# Antibody Fv designs against an Ostreidae YqaJ domain protein

The target is a YqaJ viral recombinase domain-containing protein from Ostreidae.

Target sequence: MQAYNIQPEILEVKCPYSAKDKTIAEAVETIADFCLEIQEFCGERTYKLKENHPYYDQVQGQLFVSNKLACDFVVWTPKDFVIVRIPQDIVWQSNISVLTDFYFHKCVPHLQQ

Starting Fv, numbered sequentially along each chain: VH: EVQLVESGGGLVQPKGSLKLSCAASGFVFMNDSMNWVRQAPGKGLEWVARIRNYKKNYVTYYADSVKDRFTISRDDSQSMLYLQMNNLKTEDTAMYYCVRIAGMYWGQGTSVTVSS VL: DIQMTQSPASLSASVGETVTITCRASGNVNNYLAWFQQKQGKSPQLLVYNANKLADGVPSRFSGSGSGTQYSLKINSLQPEDFGSYYCQHLYDKPHTFGGGTKLEIK

Predicted structure:
């Protein structure tokens, strides 16, 4: 058994209403705040979750809390879907440290008053 | 990270068969078109076959030199790419590479030698 | 089928020199063109895609140019690690043919 290569993944599914009548490619092209972007390699395309989209923060939060290394992030419409693998972001984790430090240095002292 | 690991190469006699495998990891395999490329000893690169993804109905394409003898296939549930090679000829002797076009990732290759 | 004619087939140059390798396609490949470097005994590695986009981690001394049927790879200020073989490939119409290759050797 290859137990060392088993990395439990989380699964997240989004069905954006704004894209209900569109393919994923159409949604990227026509919806300004759509969560995905496209990169092309000689006519081959890949999809990526925008790091400035709230879904990115949601996924990273879930990975941190669950202690998982990656999320399979599904964006689905009635016309098609795509699965994007999102690894845990160690730079994003520094935000947790900043928030924790803020809580203990700024919030806790005031609660004791 | 993206990894492609080929296997199944070896020594085989003319008119024999081999099945090559490529294990993919580090990306959502079902999203991508996949290719086989080969390189005969001391020669240049030759595209062999391509299989599209599920959105393109797994359409396959072959170089004329291998058409009707080779079959490319995939198993998206296992993230595996295959090349079934039948009626092998000495000119099929080469290093065979598994290639993901998105990002242009290549495996290390698996060696096939077709000789009496 | 679109054929790729790559030239020169062989090139000798010294460290510090600038070299250019060309690929001519027998039909328009619409900038669906990639350049690869292959060192002895290794798998090919991507240098340039979409004719002029530098792949991640590739030194800026490499650049791609061209359109339509004529494409070039330029290497400024050659370094010792740049010697090896170079290939172009179009990814427009099937088959996705490669150029014949250019072997870059130290002078």
């Amino acid at each position: 058994m290859q137990a060392y290569n088993i990395q439990p993944e989380i699964l997240e599914v989004k069905c954006p209403y704004s894209a209900k009548d569109k393919t994923i490619a159409e949604a990227v092209e026509t919806i300004a705040d759509f969560c995905l972007e496209i990169q092309e390699f000689c006519g081959e395309r890949t999809y990526k979750l925008k790091e400035n989209h709230p879904y990115y923060d949601q996924v990273q939060g879930q990975l941190f809390v669950s202690n998982k290394l990656a999320c399979d992030f599904v964006v689905w419409t009635p016309k098609d879907f795509v699965i994007v693998r999102i690894p845990q972001d160690i730079v994003w984790q520094s935000n947790i440290s900043v928030l924790t430090d803020f809580y203990f240095h700024k919030c806790v002292p005031h609660l004791q008053q | 990270e993206v990894q492609l690991v080929e296997s199944g190469g070896g020594l085989v006699q003319p008119k024999g068969s081999l099945k090559l495998s490529c294990a993919a990891s580090g990306f959502v395999f079902m999203n991508d078109s996949m290719n086989w490329v080969r390189q005969a000893p001391g020669k240049g690169l030759e595209w062999v076959a391509r299989i599209r993804n599920y959105k393109k109905n797994y359409v396959t394409y072959y170089a004329d030199s291998v058409k009707d003898r080779f079959t490319i296939s995939r198993d998206d549930s296992q993230s595996m790419l295959y090349l079934q090679m039948n009626n092998l000829k000495t000119e099929d002797t080469a290093m065979y590479y598994c290639v993901r076009i998105a990002g242009m990732y290549w495996g290390q290759g698996t060696s096939v030698t077709v000789s009496s | 089928d679109i054929q790729m004619t790559q030239s020169p087939a062989s090139l000798s140059a010294s460290v510090g020199e600038t070299v250019t390798i060309t690929c001519r396609a027998s039909g328009n490949v619409n900038n669906y063109l990639a350049w690869f470097q292959q060192k002895q005994g290794k798998s090919p590695q991507l240098l340039v895609y979409n004719a002029n986009k530098l792949a991640d981690g590739v030194p800026s001394r490499f650049s791609g140019s061209g359109s339509g049927t004529q494409y070039s790879l330029k290497i400024n200020s050659l370094q010792p690690e740049d010697f090896g073989s170079y290939y172009c490939q179009h990814l427009y119409d099937k088959p996705h043919t490669f150029g014949g290759g250019t072997k870059l050797e130290i002078k």

All structures and outcomes here are computational predictions, judged at the binding interface rather than measured.

## VH loops facing target F81–I83 and E44

The first mutant combines VH Y54→D with VL L33→D. In CDR-H2, Y54 packs against target F81 and hydrogen-bonds to its backbone, while L33 in CDR-L1 only grazes target C42. Predicted affinity is far lower than for the starting design, which remains the running best. The complex cannot be placed with confidence. Either aspartate could be responsible, since each puts a charge where a larger, mostly nonpolar side chain sat.

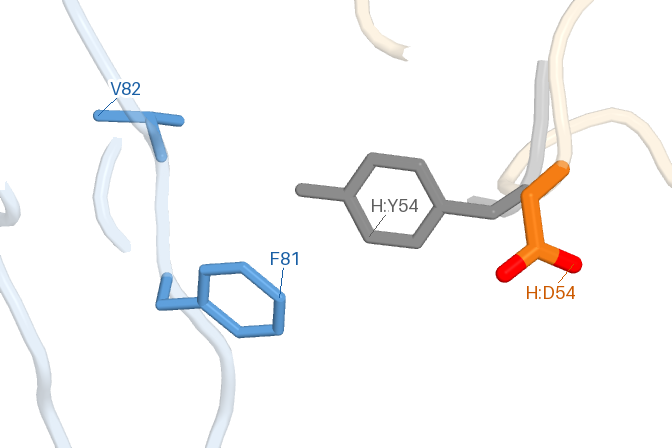
VH Y54→D beside target F81 and V82, with the old side chain gray, the new one orange and target residues blue. The close-ups each come from a single predicted structure, whose polar contacts are dashed; the text follows the consensus of the predictions, so the two can differ.

VH A102→V enlarges a CDR-H3 residue that lightly brushes target F41, E44 and T46. Computed binding is essentially unchanged, and the starting design stays. The valine packs against target F41 and T46, so there appears to be room for it, though the closer contact brings no clear benefit.

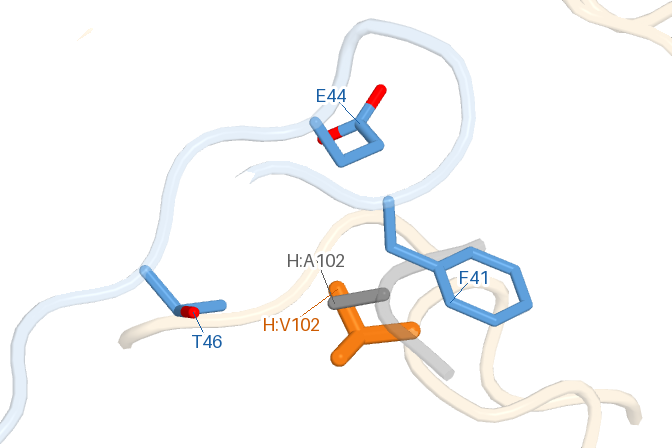
VH A102→V with target F41, E44 and T46.

Next, VH N31→M is paired with VL P95→S. N31 in CDR-H1 hydrogen-bonds to the backbone of target I83, and P95 in CDR-L3 has no lasting contact with the target. The modelled interaction gets stronger, and this mutant becomes the running best. M31 gives up the hydrogen bond and lies against target V82 and I83, nonpolar residues that suit its flexible, greasy side chain. S95 also stays clear of the target, so methionine is the likelier contributor, although the two changes are not tested apart.

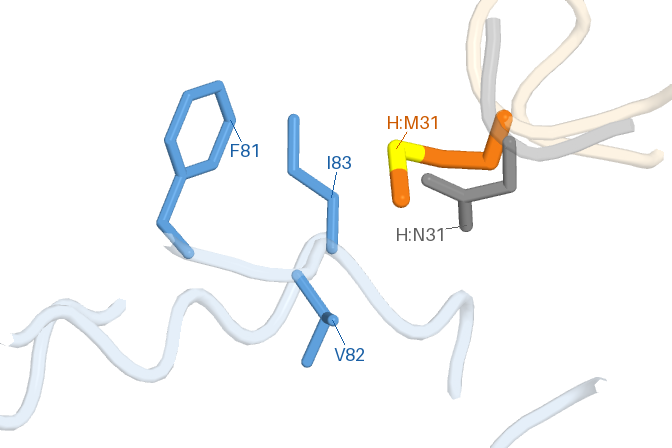
VH N31→M against target F81, V82 and I83.

VH M31→N and VH Y54→S together replace the side chains resting on target V82 and I83 and on target F81, respectively. Computed binding goes down, so neither is kept. N31 recovers its hydrogen bond to the I83 backbone, but S54 makes no stable contact, and VH S33 loses its hydrogen bond to target E44. Small polar residues probably leave too much of this nonpolar strand uncovered.

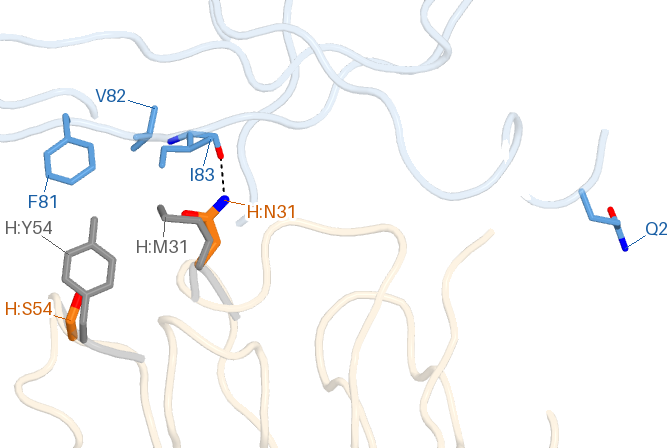
VH M31→N and Y54→S with target Q2, F81, V82 and I83.

VH S33→N alters a CDR-H1 residue that hydrogen-bonds to target E44. Predicted affinity holds about level, and serine is retained. Asparagine makes a hydrogen bond to the same glutamate and adds some packing against it, which suggests that either small donor serves here.

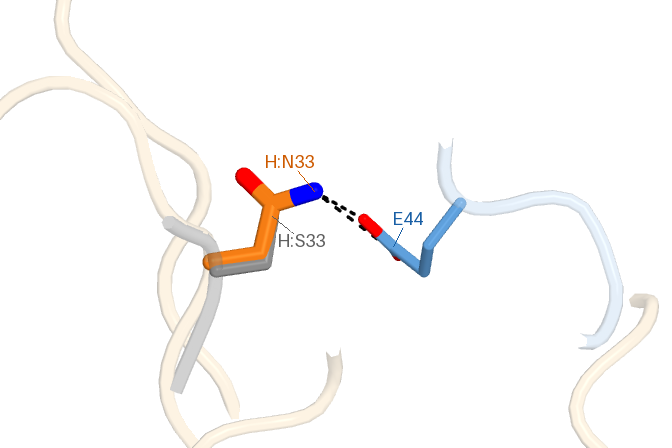
VH S33→N next to target E44.

## VL at target E40–C42 and VH near target R85

VH F27→Y comes with VL N50→I. F27 in CDR-H1 has only a glancing contact with target R85, whereas N50 in CDR-L2 hydrogen-bonds to the backbone of target E40 and C42. The modelled interaction gets much weaker, and both changes are dropped. No reliable binding geometry emerges. An isoleucine side chain cannot form hydrogen bonds, making it the more obvious suspect, but an effect of the tyrosine cannot be excluded.

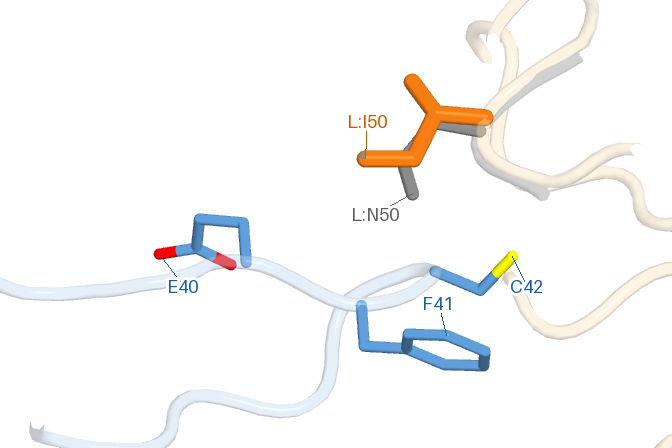
VL N50→I near target E40, F41 and C42, with the mutant overlaid on the earlier design's pose.

VL Y49→L changes a framework residue whose ring lies against target F41. Computed binding goes down sharply, leaving the running best as it is. Leucine touches target F41 and C42, but the Fv shifts on the target. VH S33 loses its hydrogen bond to target E44, and VL Y32 comes away from target C42. The flat ring may help set the docking geometry in a way that a branched side chain does not.

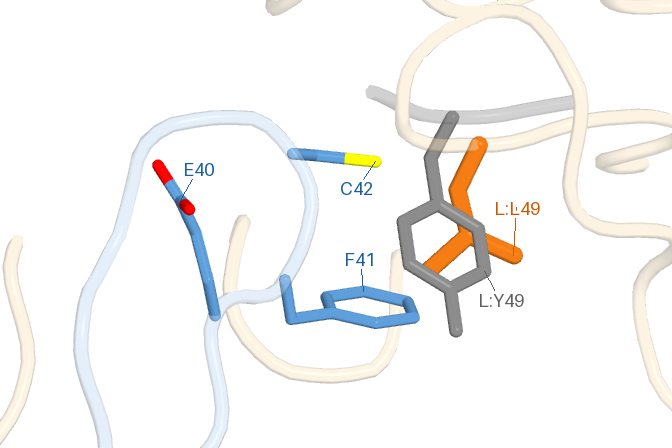
VL Y49→L with target E40, F41 and C42.

In the mutant carrying VH F27→Q and VH Y58→T, the old F27 just reaches target R85, and Y58 in CDR-H2 has no persistent target contact. Predicted affinity is much lower, and the pair is discarded. Q27 and T58 are as peripheral as the residues they replace, yet the binding position moves and VH M31 loses its packing on target I83. Direct contacts at the changed sites do not explain this. One or both aromatics may support the shape of the loops.

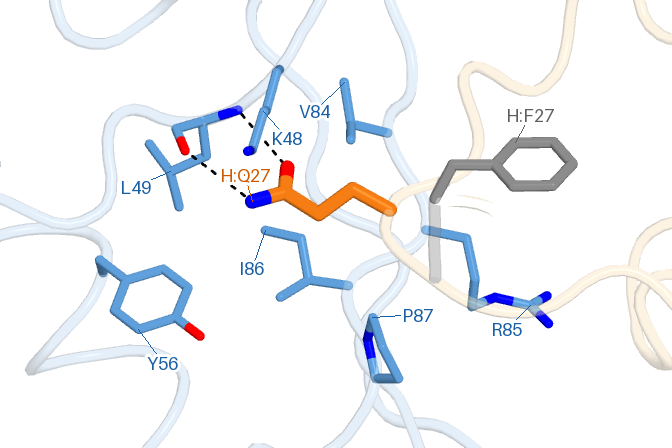
VH F27→Q with target K48, L49, Y56, V84, R85, I86 and P87, the old binder overlaid on the new pose.

## CDR-H2 and CDR-H3 at target F81, F41 and T46

VH Y54→F removes the hydroxyl from a ring that, in the running best, packs against target F81 without a hydrogen bond. Predicted affinity is higher, and F54 is carried forward. Phenylalanine keeps the contact with F81. A plausible reason for the gain is that the ring does the useful work, while an unpaired hydroxyl costs something to draw out of water.

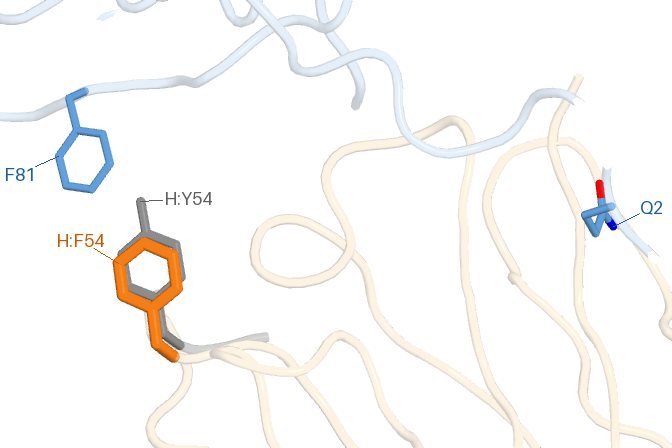
VH Y54→F beside target Q2 and F81.

The next mutant combines VH A102→V, VH M104→A and VL D93→G. In CDR-H3, A102 skims target F41 and T46, and M104 packs against target F41. D93 in CDR-L3 makes no steady contact. Computed binding goes up, and all three changes enter the running best.

V102 now rests on target E44 and T46, A104 still meets target F41, and G93 stays off the target. Since valine alone made little difference in the starting design, the gain may depend on its partners or on the earlier changes. Shrinking 104 while enlarging 102 might improve the loop's fit, but no single change can be credited.

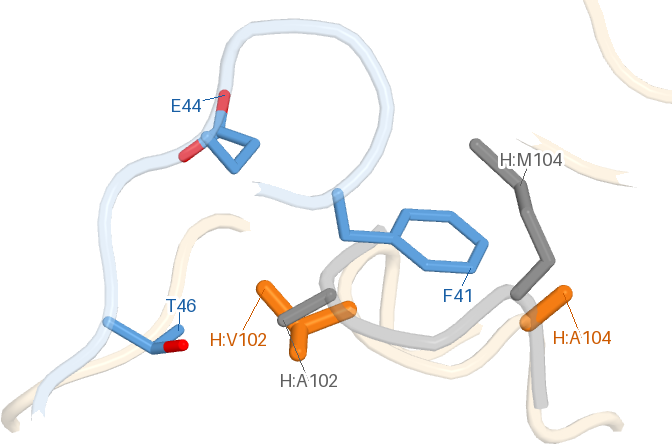
VH A102→V and M104→A with target F41, E44 and T46.

## The target's C42 loop and D80–I83 strand

VL Y32→W and VL N50→W change neighboring contacts. Y32 in CDR-L1 packs against target C42 and G43, and N50 hydrogen-bonds to the backbone of target E40 and C42. The modelled interaction gets far weaker, and the running best stands. The prediction does not settle on a dependable complex. Two tryptophans may be too bulky for this turn, and the asparagine amide is gone as well.

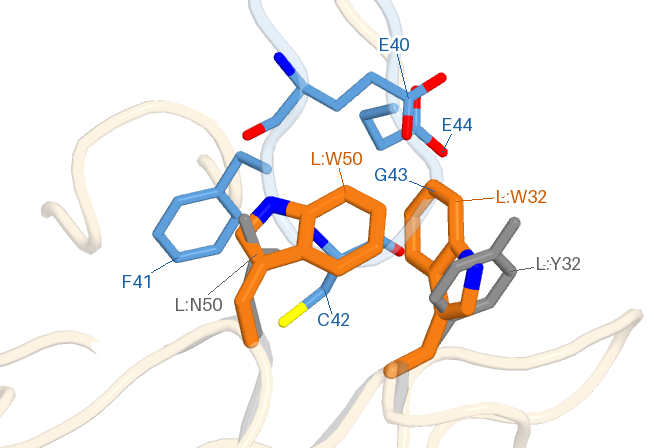
VL N50→W and Y32→W around target E40, F41, C42, G43 and E44, with the mutant overlaid on the earlier design's pose.

VH M31→S and VH F54→Y act on the residues covering target V82 and I83 and target F81, respectively. Predicted affinity is lower, so M31 and F54 stay. Serine hardly reaches I83, while tyrosine still packs against F81. A salt bridge from VH R50 to target E44, seen in the starting design, reappears without making up the difference. Both changes may contribute, as one strips away nonpolar contact and the other reverses a favorable change.

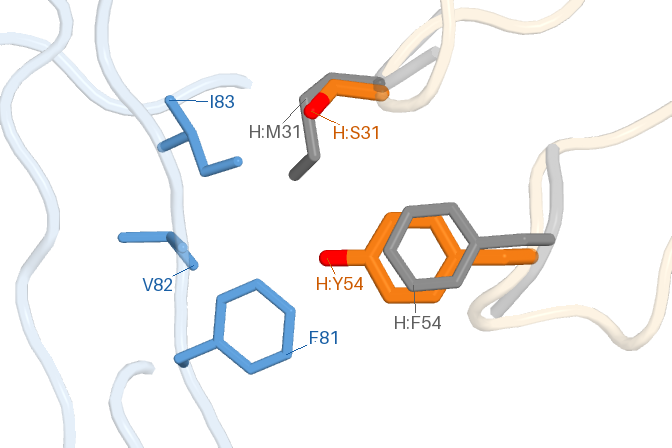
VH M31→S and F54→Y along target F81, V82 and I83.

VH K55→E reverses the charge of a CDR-H2 residue that forms a salt bridge with target D80 and hydrogen-bonds to the backbone of target F81. Computed binding goes down, and lysine is retained. E55 loses both interactions and puts a negative charge close to D80, where repulsion is likely. The salt bridge between VH R50 and target E44 appears here too, again without offsetting the loss.

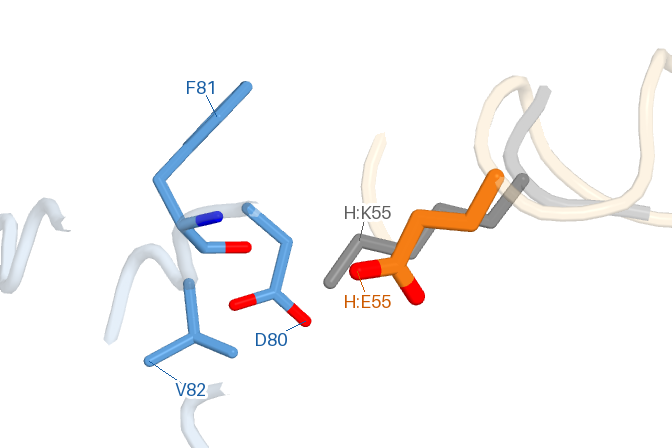
VH K55→E near target D80, F81 and V82.

VH F54→I and VL Y49→L replace the rings lying against target F81 and F41, respectively. Predicted affinity is much lower, and neither change is adopted. I54 makes only slight contact with F81. L49 still packs against F41, but the Fv moves and VL N50 loses its hydrogen bond to the backbone of target E40. Y49→L alone already caused a large predicted loss, so the isoleucine's share is uncertain.

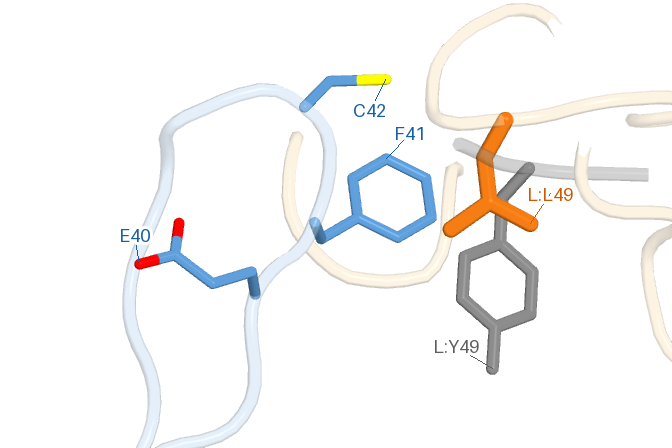
VL Y49→L beside target E40, F41 and C42.

## Around target F41–E44

VH S33→N returns, this time with VL L91→R. S33 now only brushes target E44, and L91 in CDR-L3 packs against target C42. The modelled interaction gets weaker, and the pair is set aside. N33 hydrogen-bonds to E44, and R91 keeps contact with C42. Because S33→N was neutral earlier, arginine is the likelier cause, perhaps because it brings a charge to a nonpolar contact without finding a salt-bridge partner.

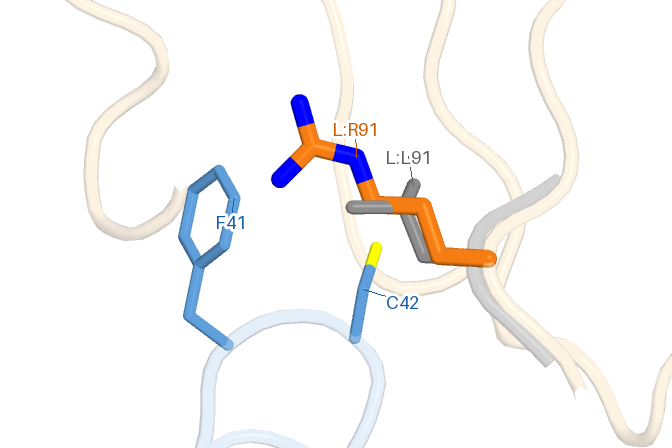
VL L91→R with target F41 and C42.

VL Y49→N puts a small amide in place of the ring against target F41. Computed binding goes down, so tyrosine stays. Asparagine still touches F41 but offers less surface, which is consistent with a preference for an aromatic ring. The contacts do not show why it fares less poorly than leucine, which was tried in different backgrounds.

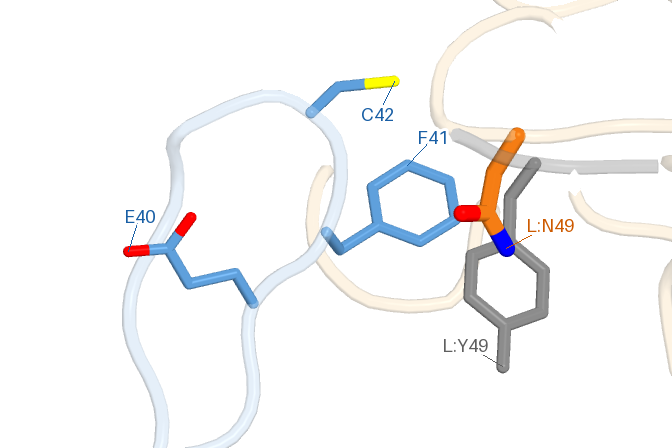
VL Y49→N with target E40, F41 and C42.

VL Y32→V and VL A34→F both fall in CDR-L1, where Y32 covers target C42 and G43 and A34 just grazes C42. Predicted affinity is far lower, and the running best is unchanged. V32 keeps contact with C42 but loses G43, F34 presses against target F41 and C42, and the Fv shifts position. The new ring may crowd the site while valine uncovers the loop, though their effects cannot be separated.

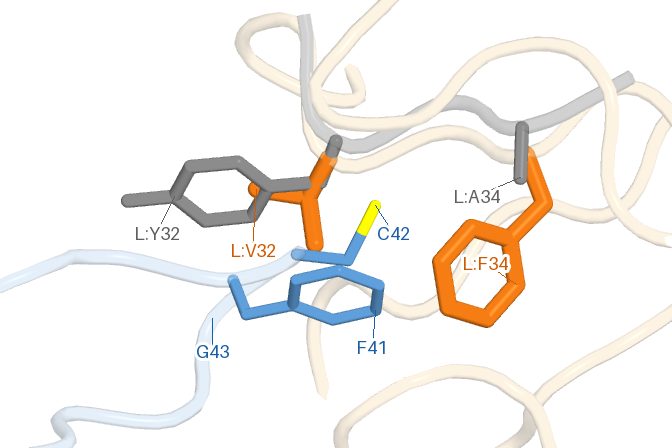
VL Y32→V and A34→F with target F41, C42 and G43.

## The whole interface

The best design overall carries VH N31→M, Y54→F, A102→V and M104→A, with VL D93→G and P95→S. Its predicted affinity is far higher than that of the starting design, and its interface is modelled with confidence.

Final design: VH: EVQLVESGGGLVQPKGSLKLSCAASGFVFMMDSMNWVRQAPGKGLEWVARIRNFKKNYVTYYADSVKDRFTISRDDSQSMLYLQMNNLKTEDTAMYYCVRIVGAYWGQGTSVTVSS VL: DIQMTQSPASLSASVGETVTITCRASGNVNNYLAWFQQKQGKSPQLLVYNANKLADGVPSRFSGSGSGTQYSLKINSLQPEDFGSYYCQHLYGKSHTFGGGTKLEIK

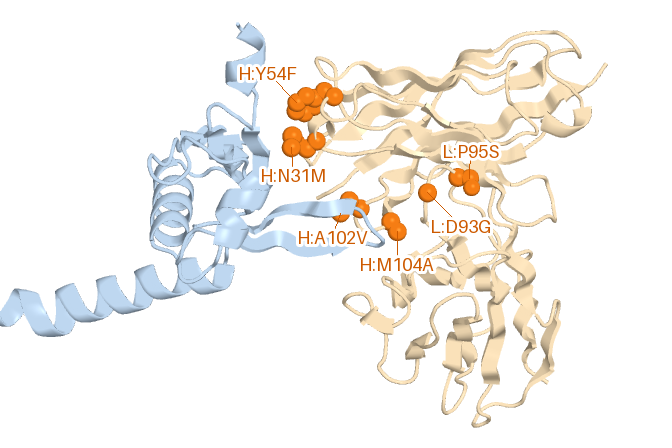
The whole final complex, with the target pale blue, the binder pale orange and side chains that differ from the start as orange spheres.

Along the target's D80–R85 strand, the predictions favor nonpolar cover and a matching charge. Phenylalanine at VH 54 suits target F81, methionine at VH 31 lies over target V82 and I83, and VH V28 meets target I83 and R85. VH K55 supplies the positive partner for target D80 and a hydrogen bond to the F81 backbone.

Around target F41–G43, they favor keeping the rings of VL Y49 and Y32, along with VL N50 for backbone hydrogen bonds to target E40 and C42. Nonpolar residues complete this patch, with VL L46 and VH A104 on target F41 and VL L91 on target C42. VH I101 and V102 rest on target E44, and V102 also reaches target T46. Extra polar bonds to E44 bring no evident predicted gain.

The clearest things to avoid, on these predictions, are a negative charge at VH 55 and loss of the ring at VL 49. Evidence from combined changes also argues against small polar residues at VH 31 or 54, replacing VL N50, arginine at VL 91 and extra bulk at VL 32 or 34. VH F27 and Y58 call for caution too, despite having little or no contact with the target.